# Antibody Fv design against a Sphingomonas peptidase inhibitor I78 family protein

Target sequence: MMRLVTLLPLAFAAAACTPVDQAPPDAATPPSGAQCDATDVRALLGRMADAATVEEARTRAGARTVRQYVTGSALTMDFRPDRLNIETASDGTIVKVSCG

Starting Fv, numbered sequentially along each chain: VH: QVQLVQSGAEVKKPGSSVKVSCKASGGTFSLDMVSWVRQAPGQGLEWMGWIFTTYGRTNYAQKFQGRVIITADESSNTAYMELNSLKSEDTAVYYCAKHDITVKNKNTVTLFSFFDIWGQGTMVTVSS VL: DIVLTQTPLSLPVSLGDQASISCRSSQSLQLSEGESYLHWYLQKPGQSPKLLIYKASNRFSGVPDRFSGSGSGTDFTLKISRVEAEDLGVYFCSQGLIGTPITFGAGTKLELK

A model of the two together, with the target as the first chain:
Amino acid sequence: MMRLVTLLPLAFAAAACTPVDQAPPDAATPPSGAQCDATDVRALLGRMADAATVEEARTRAGARTVRQYVTGSALTMDFRPDRLNIETASDGTIVKVSCG
Amino acid sequence: QVQLVQSGAEVKKPGSSVKVSCKASGGTFSLDMVSWVRQAPGQGLEWMGWIFTTYGRTNYAQKFQGRVIITADESSNTAYMELNSLKSEDTAVYYCAKHDITVKNKNTVTLFSFFDIWGQGTMVTVSS
Amino acid sequence: DIVLTQTPLSLPVSLGDQASISCRSSQSLQLSEGESYLHWYLQKPGQSPKLLIYKASNRFSGVPDRFSGSGSGTDFTLKISRVEAEDLGVYFCSQGLIGTPITFGAGTKLELK
């Protein structure tokens, strides 16, 4: 007679308002100490922020994590040199990318 | 530096169509976002619509929905605006305008809904 | 659509004067982080418009520091501290976020007295 457990996650509510940092799959995790560079992510502006595009953006930027949020969201005021930030319009269009 | 070069002036009869071209030169016409804006003689500016050139995604002002078609050809770095069923009140200068993408530094790249580069304008006159 | 109302429609000046142009929006243009999507353009006679100020207060590259923009929400102002001859023309305010129609004010003609 053993029940349960539970550990329930939290995860997935990410939808909308305040983004949650997501660690991407480890296929191309950059080395410790790497710096995010958003210059090559410019080519992805205007695309829909689907999961494949977000992972491509992370890899091009050399970032370990991604924070995705809609324009106007409140963001934490921390700076993370290995994080890529992806701002979207309400329809999911990528309109800004930044490191930090 | 990118420049937007538009096709030459056109004179059209009511009921016909016009297609104006806008070619990026002097750099890369990046596959970003281009708007078309018109200005009737002596009047203000009127936004007609935009295109994201990478996907051909468009958005048209309600006034032009059903009459305007905005397209882009990535291989030639050219955007186009076609306006159908022309009327005398469509007489105007038609501008293409690039939405800005600013690479502020290696850490920030932003697409804006303001126009950093404008074409020279194309006069379209509709008269019988 | 968001209506932008510019005042005055005509602004006669002498060279060296300070000039001030108002743009009022029918709806708030302010994002929750304090940015406002209101922009200013100058169209000199016979030319295409050129960007002066973006997001209410940011001067575009190459724009002299005698131009400044201010305001938030619904009320915005463009100021020229000392008008020069190359500043003459029509000034337009404009607003837009991606996903909404872009609109312009009717324009303010800055002209010599």
């Amino acid at each position: 007679m053993m029940r349960l457990v539970t550990l329930l996650p939290l995860a997935f509510a990410a939808a909308a308002c305040t983004p949650v940092d997501q660690a991407p799959p480890d296929a191309a995790t950059p080395p410790s100490g790497a710096q995010c560079d958003a210059t090559d992510v410019r080519a992805l502006l205007g695309r829909m922020a689907d999961a494949a595009t977000v992972e491509e953006a992370r890899t091009r930027a050399g970032a370990r994590t991604v924070r995705q949020y809609v324009t106007g969201s409140a963001l934490t005021m921390d700076f993370r040199p290995d994080r890529l930030n992806i701002e979207t319009a309400s329809d999911g269009t990528i309109v800004k990318v930044s490191c930090g | 530096q990118v420049q937007l070069v538009q096709s030459g002036a056109e004179v059209k009869k009511p009921g016909s169509s016009v297609k104006v071209s806008c070619k990026a030169s002097g750099g890369t016409f990046s596959l970003d976002m281009v708007s078309w804006v018109r200005q009737a003689p002596g009047q203000g500016l009127e936004w007609m619509g935009w295109i994201f050139t990478t996907y051909g995604r468009t958005n048209y002002a309600q006034k032009f929905q059903g009459r305007v078609i905005i397209t882009a050809d990535e291989s030639s770095n050219t955007a186009y605006m076609e306006l159908n069923s022309l009327k005398s009140e469509d007489t105007a200068v038609y501008y293409c305008a690039k939405h800005d993408i600013t690479v502020k530094n290696k850490n920030t790249v932003t697409l804006f809904s303001f126009f950093d580069i404008w074409g020279q304008g194309t006069m379209v006159t509709v008269s019988s | 659509d968001i209506v932008l109302t510019q005042t005055p429609l005509s602004l006669p000046v002498s060279l060296g004067d300070q000039a001030s142009i108002s743009c009022r929006s029918s709806q708030s243009l302010q994002l929750s982080e304090g940015e406002s999507y209101l922009h200013w353009y100058l169209q000199k006679p016979g030319q295409s418009p050129k960007l002066l100020i973006y997001k209410a207060s940011n001067r575009f590259s190459g724009v002299p520091d005698r131009f400044s923009g201010s305001g938030s929400g619904t009320d915005f102002t463009l100021k020229i501290s000392r008008v020069e001859a190359e500043d003459l023309g029509v000034y337009f305010c404009s607003q837009g976020l991606i996903g909404t129609p872009i609109t312009f004010g009717a324009g303010t003609k800055l002209e010599l007295k």

All structures and binding changes described here were computed, and none has been checked by experiment.

## Step 1: Heavy V109W/T110D/L111W

Heavy V109W/T110D/L111W, in CDR-H3, was predicted to weaken binding greatly. In the parent sequence, heavy V109 and L111 formed backbone hydrogen bonds with target strand residues V97 and V95, while heavy T110 lay against target K96. The variant gave no reliable bound structure. Two bulky indoles may have disrupted this strand pairing, though the aspartate could also have contributed. The replacements were dropped.

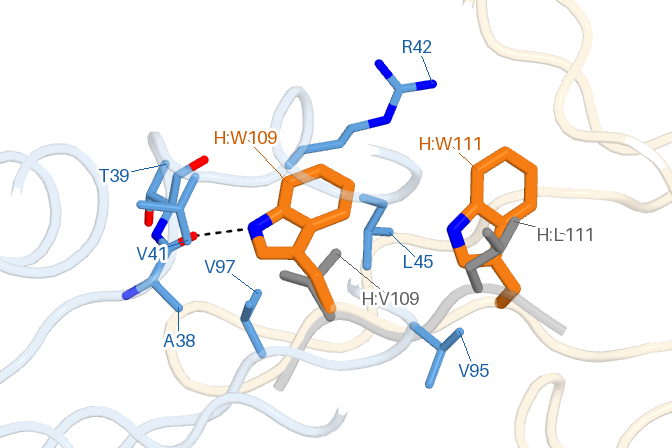
Heavy V109W and L111W near target R42, V95 and V97, with old side chains gray, new ones orange and target residues blue. Dashes in these pictures mark polar contacts in a single prediction; some don't hold up in repeat predictions, and the text doesn't count them.

## Step 2: Heavy D32E/V109I

The pair heavy D32E/V109I was predicted to strengthen binding. In CDR-H1, D32 had only grazed target R42, whereas the longer glutamate reached it to form a salt bridge. Heavy I109 kept the backbone bond to target V97, but its side chain now met T39 and R42 instead of A38, R42 and V97. Light L31 lost touch with target T71. Either replacement could have driven the gain, and both entered the parent sequence.

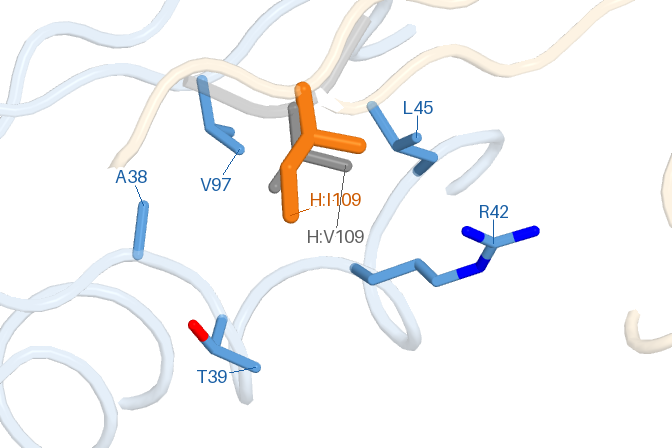
Heavy V109I beside target A38, T39, R42, L45 and V97.

## Step 3: Heavy T108D

Heavy T108D was predicted to leave binding essentially unchanged. The threonine had rested on target S98, while the aspartate only brushed K96, V97 and S98, forming no salt bridge with the lysine. Small gains and losses elsewhere may have balanced out. The parent sequence kept T108.

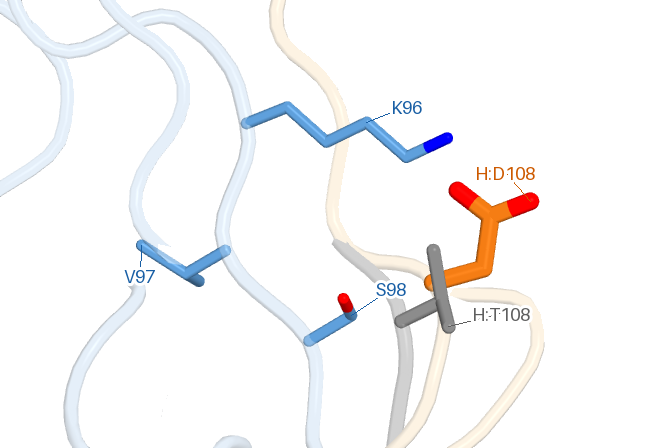
Heavy T108D alongside target K96, V97 and S98.

## Step 4: Heavy Y55K/V103W

With heavy Y55K/V103W, predicted binding weakened sharply. Y55, in CDR-H2, had covered target G46 and R47 and hydrogen-bonded to the A43 backbone, while heavy V103 had scarcely reached target R42. The new complex could not be modeled with confidence. A lysine near R47 may have been repelled, or the tryptophan may have disturbed CDR-H3. Neither was kept.

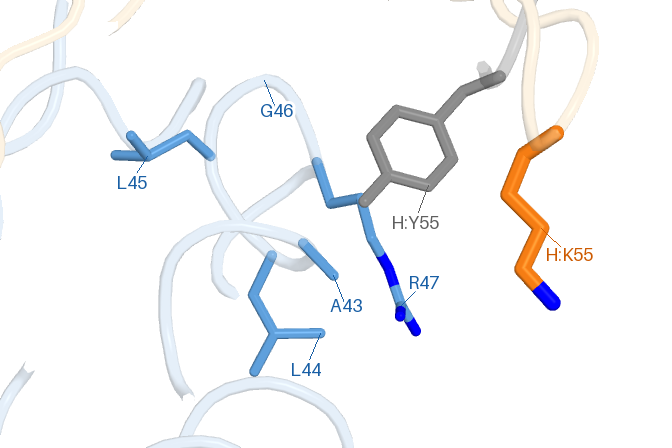
Heavy Y55K near target A43, G46 and R47.

## Step 5: Heavy I109V and light I98V

Heavy I109V with light I98V was predicted to weaken binding. Heavy V109 returned to its original contacts with target A38, R42 and V97. Light V98, in CDR-L3, still touched target V95 but no longer A89, and heavy I101 lost target L45. Trimming both side chains plausibly loosened the hydrophobic packing, so the isoleucines stayed.

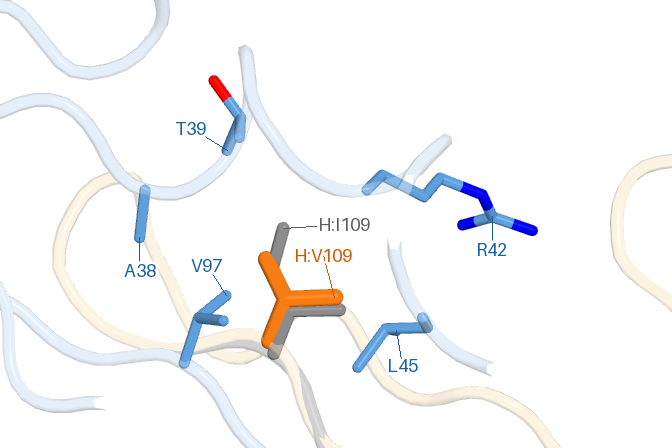
Heavy I109V among target A38, T39, R42, L45 and V97.

## Step 6: Heavy S113N

The single replacement heavy S113N was predicted to strengthen binding greatly. Neither serine nor asparagine at this CDR-H3 position held a lasting contact with the target. Elsewhere, heavy I109 gained target V97 and light I98 gained T93, while light L97 lost T71. These shifts did not readily explain so large an effect, although the asparagine may have helped shape the loop. N113 joined the parent sequence.

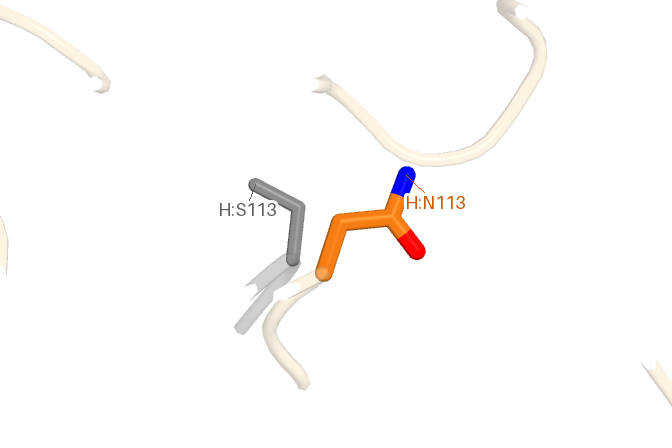
Heavy S113N, with no target residue near enough to be shown.

## Step 7: Heavy I101A/N107R

Predicted binding was much weaker after heavy I101A/N107R. I101 had sat against target R42 and L45, and heavy N107 had lain against target C99, pairing with its backbone. No dependable binding mode emerged. Alanine would have removed nonpolar surface, and arginine may have been too long for the end of the paired strand. Both were discarded.

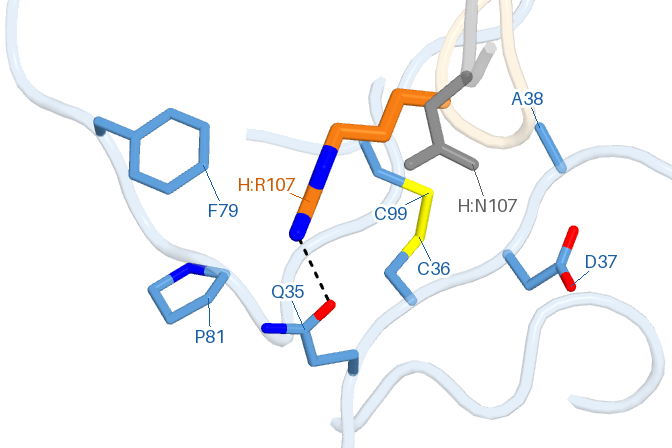
Heavy N107R near target C36, D37, A38 and C99.

## Step 8: Heavy L111S

On its own, heavy L111S was predicted to weaken binding severely. The leucine had met target V95 through both side-chain packing and a backbone hydrogen bond, and the serine variant could not be placed reliably on the target. Since serine offers the same backbone groups, the loss suggested that the hydrophobic side chain was needed to hold the pairing in place. L111 stayed.

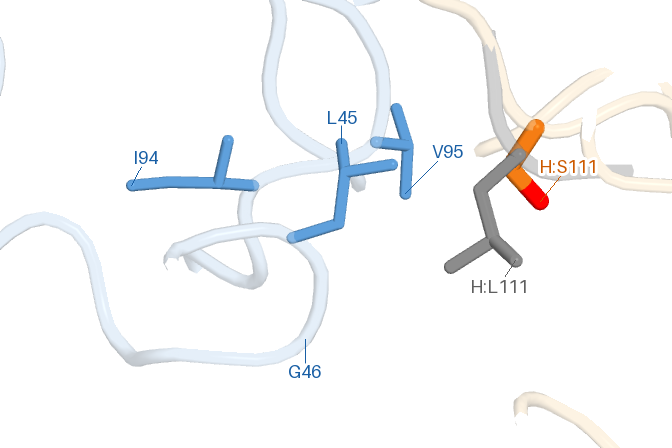
Heavy L111S next to target L45, G46, I94 and V95.

## Step 9: Heavy I109W

Heavy I109W was predicted to weaken binding. Tryptophan kept the backbone bond to target V97 and the packing against R42, L45 and V97. It lost T39 but added a hydrogen bond to the A38 backbone. That bond evidently did not compensate, perhaps because a rigid indole fitted between the target's helix and strand less well than isoleucine, which was retained.

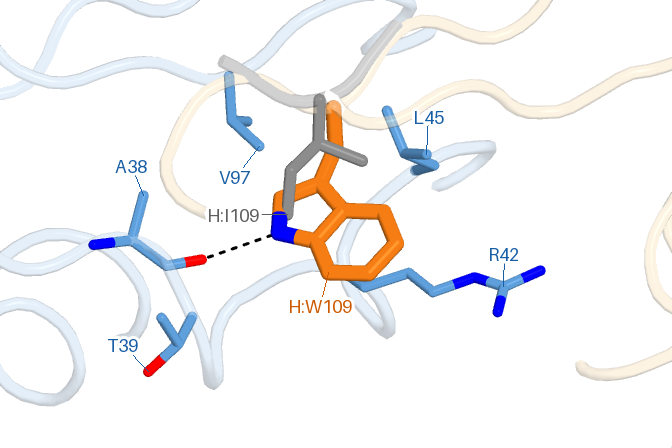
Heavy I109W with target A38, T39, R42, L45 and V97.

## Step 10: Heavy I109V and light I98P

Combining heavy I109V with light I98P was predicted to weaken binding. The valine preserved the isoleucine's contacts and added target A38. The proline kept target V95 but exchanged A89 and T93 for T71. Although light E33 gained a salt bridge to target K96, heavy F52, Y55 and N107 each gave up an interaction. Proline may have reshaped CDR-L3 and shifted the Fv, but its effect was not isolated. The parent sequence stood.

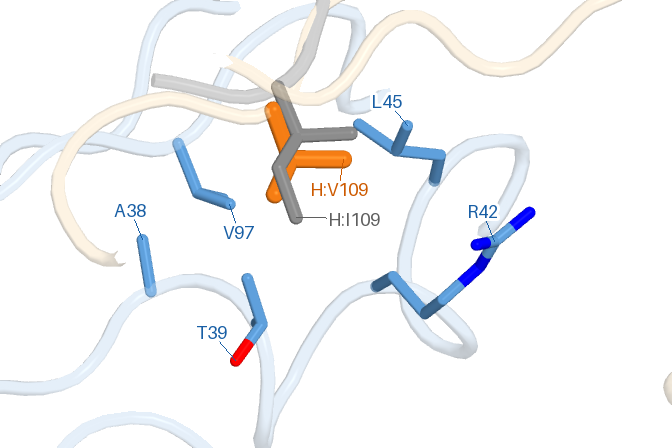
Heavy I109V facing target A38, T39, R42, L45 and V97.

## Step 11: Heavy T108D/F114Y and light I98F

Together, heavy T108D/F114Y and light I98F were predicted to strengthen binding. Heavy T108 had rested against target K96 and S98; the aspartate kept S98 and this time formed a salt bridge with K96. Heavy position 114 made no persistent target contact before or after. Light F98 retained only target V95, and light S32 lost its hydrogen bond to target G72.

The salt bridge was a plausible contributor, but T108D alone had been neutral in step 3, so the credit remained with the combination. All three were carried forward.

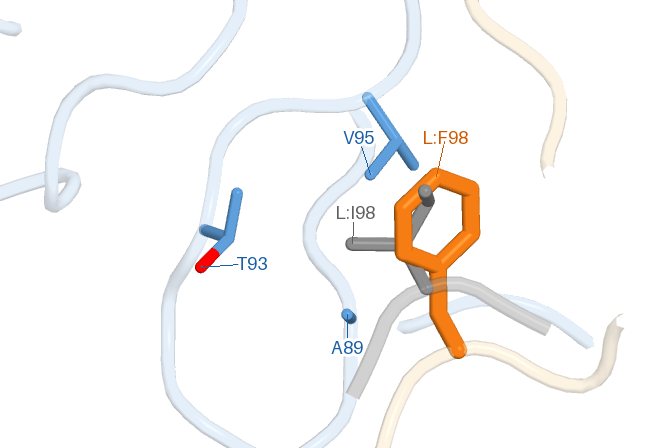
Light I98F near target A89, T93 and V95.

## Step 12: Heavy K106L/D108W and light Y37S

Heavy K106L/D108W with light Y37S was predicted to weaken binding substantially. Heavy W108 lay against target K96 and S98 but could not reproduce the salt bridge. Heavy position 106 remained marginal near target D37 and T39, and light S37 lost the tyrosine's faint contact with target T71. Heavy I101 and light S32 also lost packing. The missing charge pair may have been part of the cost, and none of the replacements was adopted.

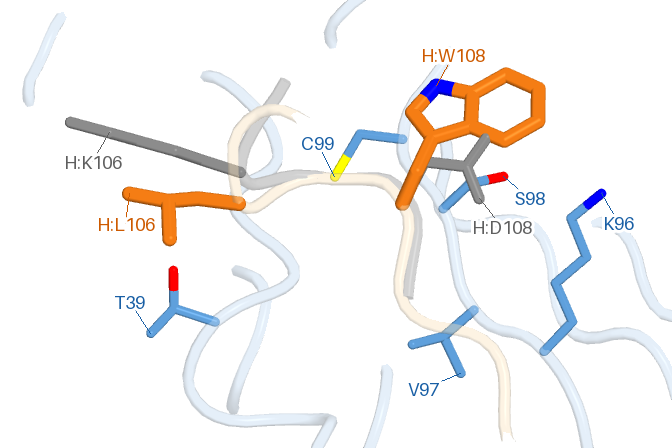
Heavy D108W and K106L near target T39, K96, S98 and C99.

## Step 13: Heavy Y55F/R57Y/I109V

A large weakening of binding was predicted for heavy Y55F/R57Y/I109V. Heavy R57 had formed a salt bridge with target D91, hydrogen-bonded to T93 and the G46 backbone, and leaned on M48. Heavy Y55 had touched target R47, and heavy I109 had met A38, R42 and V97. The variant had no trustworthy bound model. Tyrosine could hardly replace the arginine's polar network, making R57Y the likeliest cause, though it was never tested alone. The set was rejected.

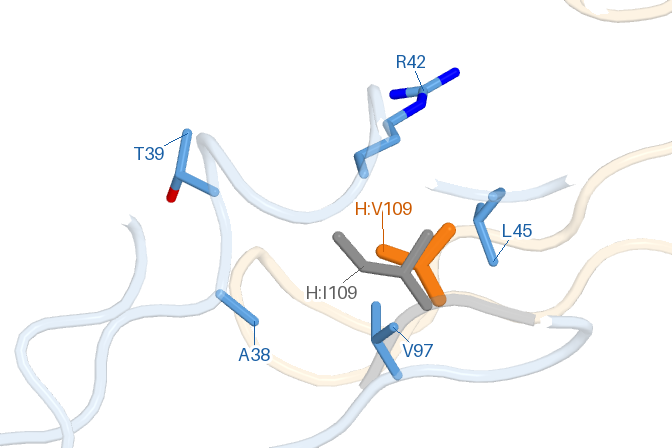
Heavy I109V close to target A38, R42 and V97.

## Step 14: Heavy E32P/Y55D

Heavy E32P/Y55D was predicted to weaken binding markedly. Proline abolished the salt bridge to target R42 and only skimmed L45. Aspartate, despite its complementary charge, hardly reached target R47, where the tyrosine ring had rested. Heavy R57 also lost its bonds to target D91 and T93, and these losses apparently outweighed new contacts from heavy K106 to target D37 and T39. The parent sequence was retained.

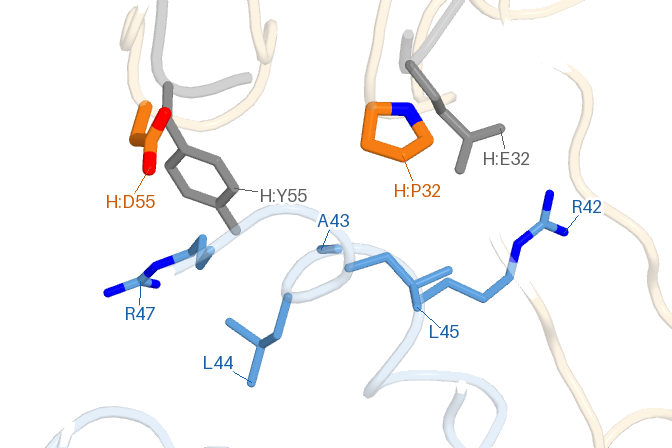
Heavy Y55D and E32P near target R42, L45 and R47.

## The resulting Fv

The best design came from step 11 and carried heavy D32E/T108D/V109I/S113N/F114Y and light I98F. Its interface was modeled with confidence, and it was predicted to bind much more strongly than the starting Fv.

Final sequence: VH: QVQLVQSGAEVKKPGSSVKVSCKASGGTFSLEMVSWVRQAPGQGLEWMGWIFTTYGRTNYAQKFQGRVIITADESSNTAYMELNSLKSEDTAVYYCAKHDITVKNKNDITLFNYFDIWGQGTMVTVSS VL: DIVLTQTPLSLPVSLGDQASISCRSSQSLQLSEGESYLHWYLQKPGQSPKLLIYKASNRFSGVPDRFSGSGSGTDFTLKISRVEAEDLGVYFCSQGLFGTPITFGAGTKLELK

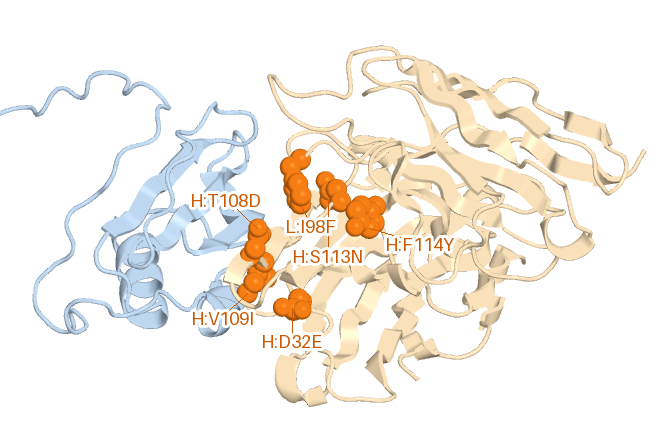
The whole final complex, with the target pale blue, the Fv pale orange and side chains that differ from the start as orange spheres.

## What the target wants from a binder

The predictions favored a CDR-H3 whose backbone paired with target V95, V97 and C99 through heavy L111, I109 and N107. Medium-sized aliphatic side chains suited the surface between that strand and the helix: leucine at heavy 111 and isoleucine at heavy 109 and 101. Light F98 covered target V95 as well.

Around this core, the favored design matched charges, with heavy E32 against target R42, heavy D108 against K96 and heavy R57 against D91. Aromatic heavy F52 and Y55 covered target G46 and R47. Much of this support came from combined replacements, whereas heavy N113 helped on its own despite lacking a stable target contact.

The clearest things to avoid were serine at heavy 111 and tryptophan at heavy 109. Combinations that put a charge at heavy 55, removed heavy R57, or introduced proline at heavy 32 or light 98 were also predicted to weaken binding.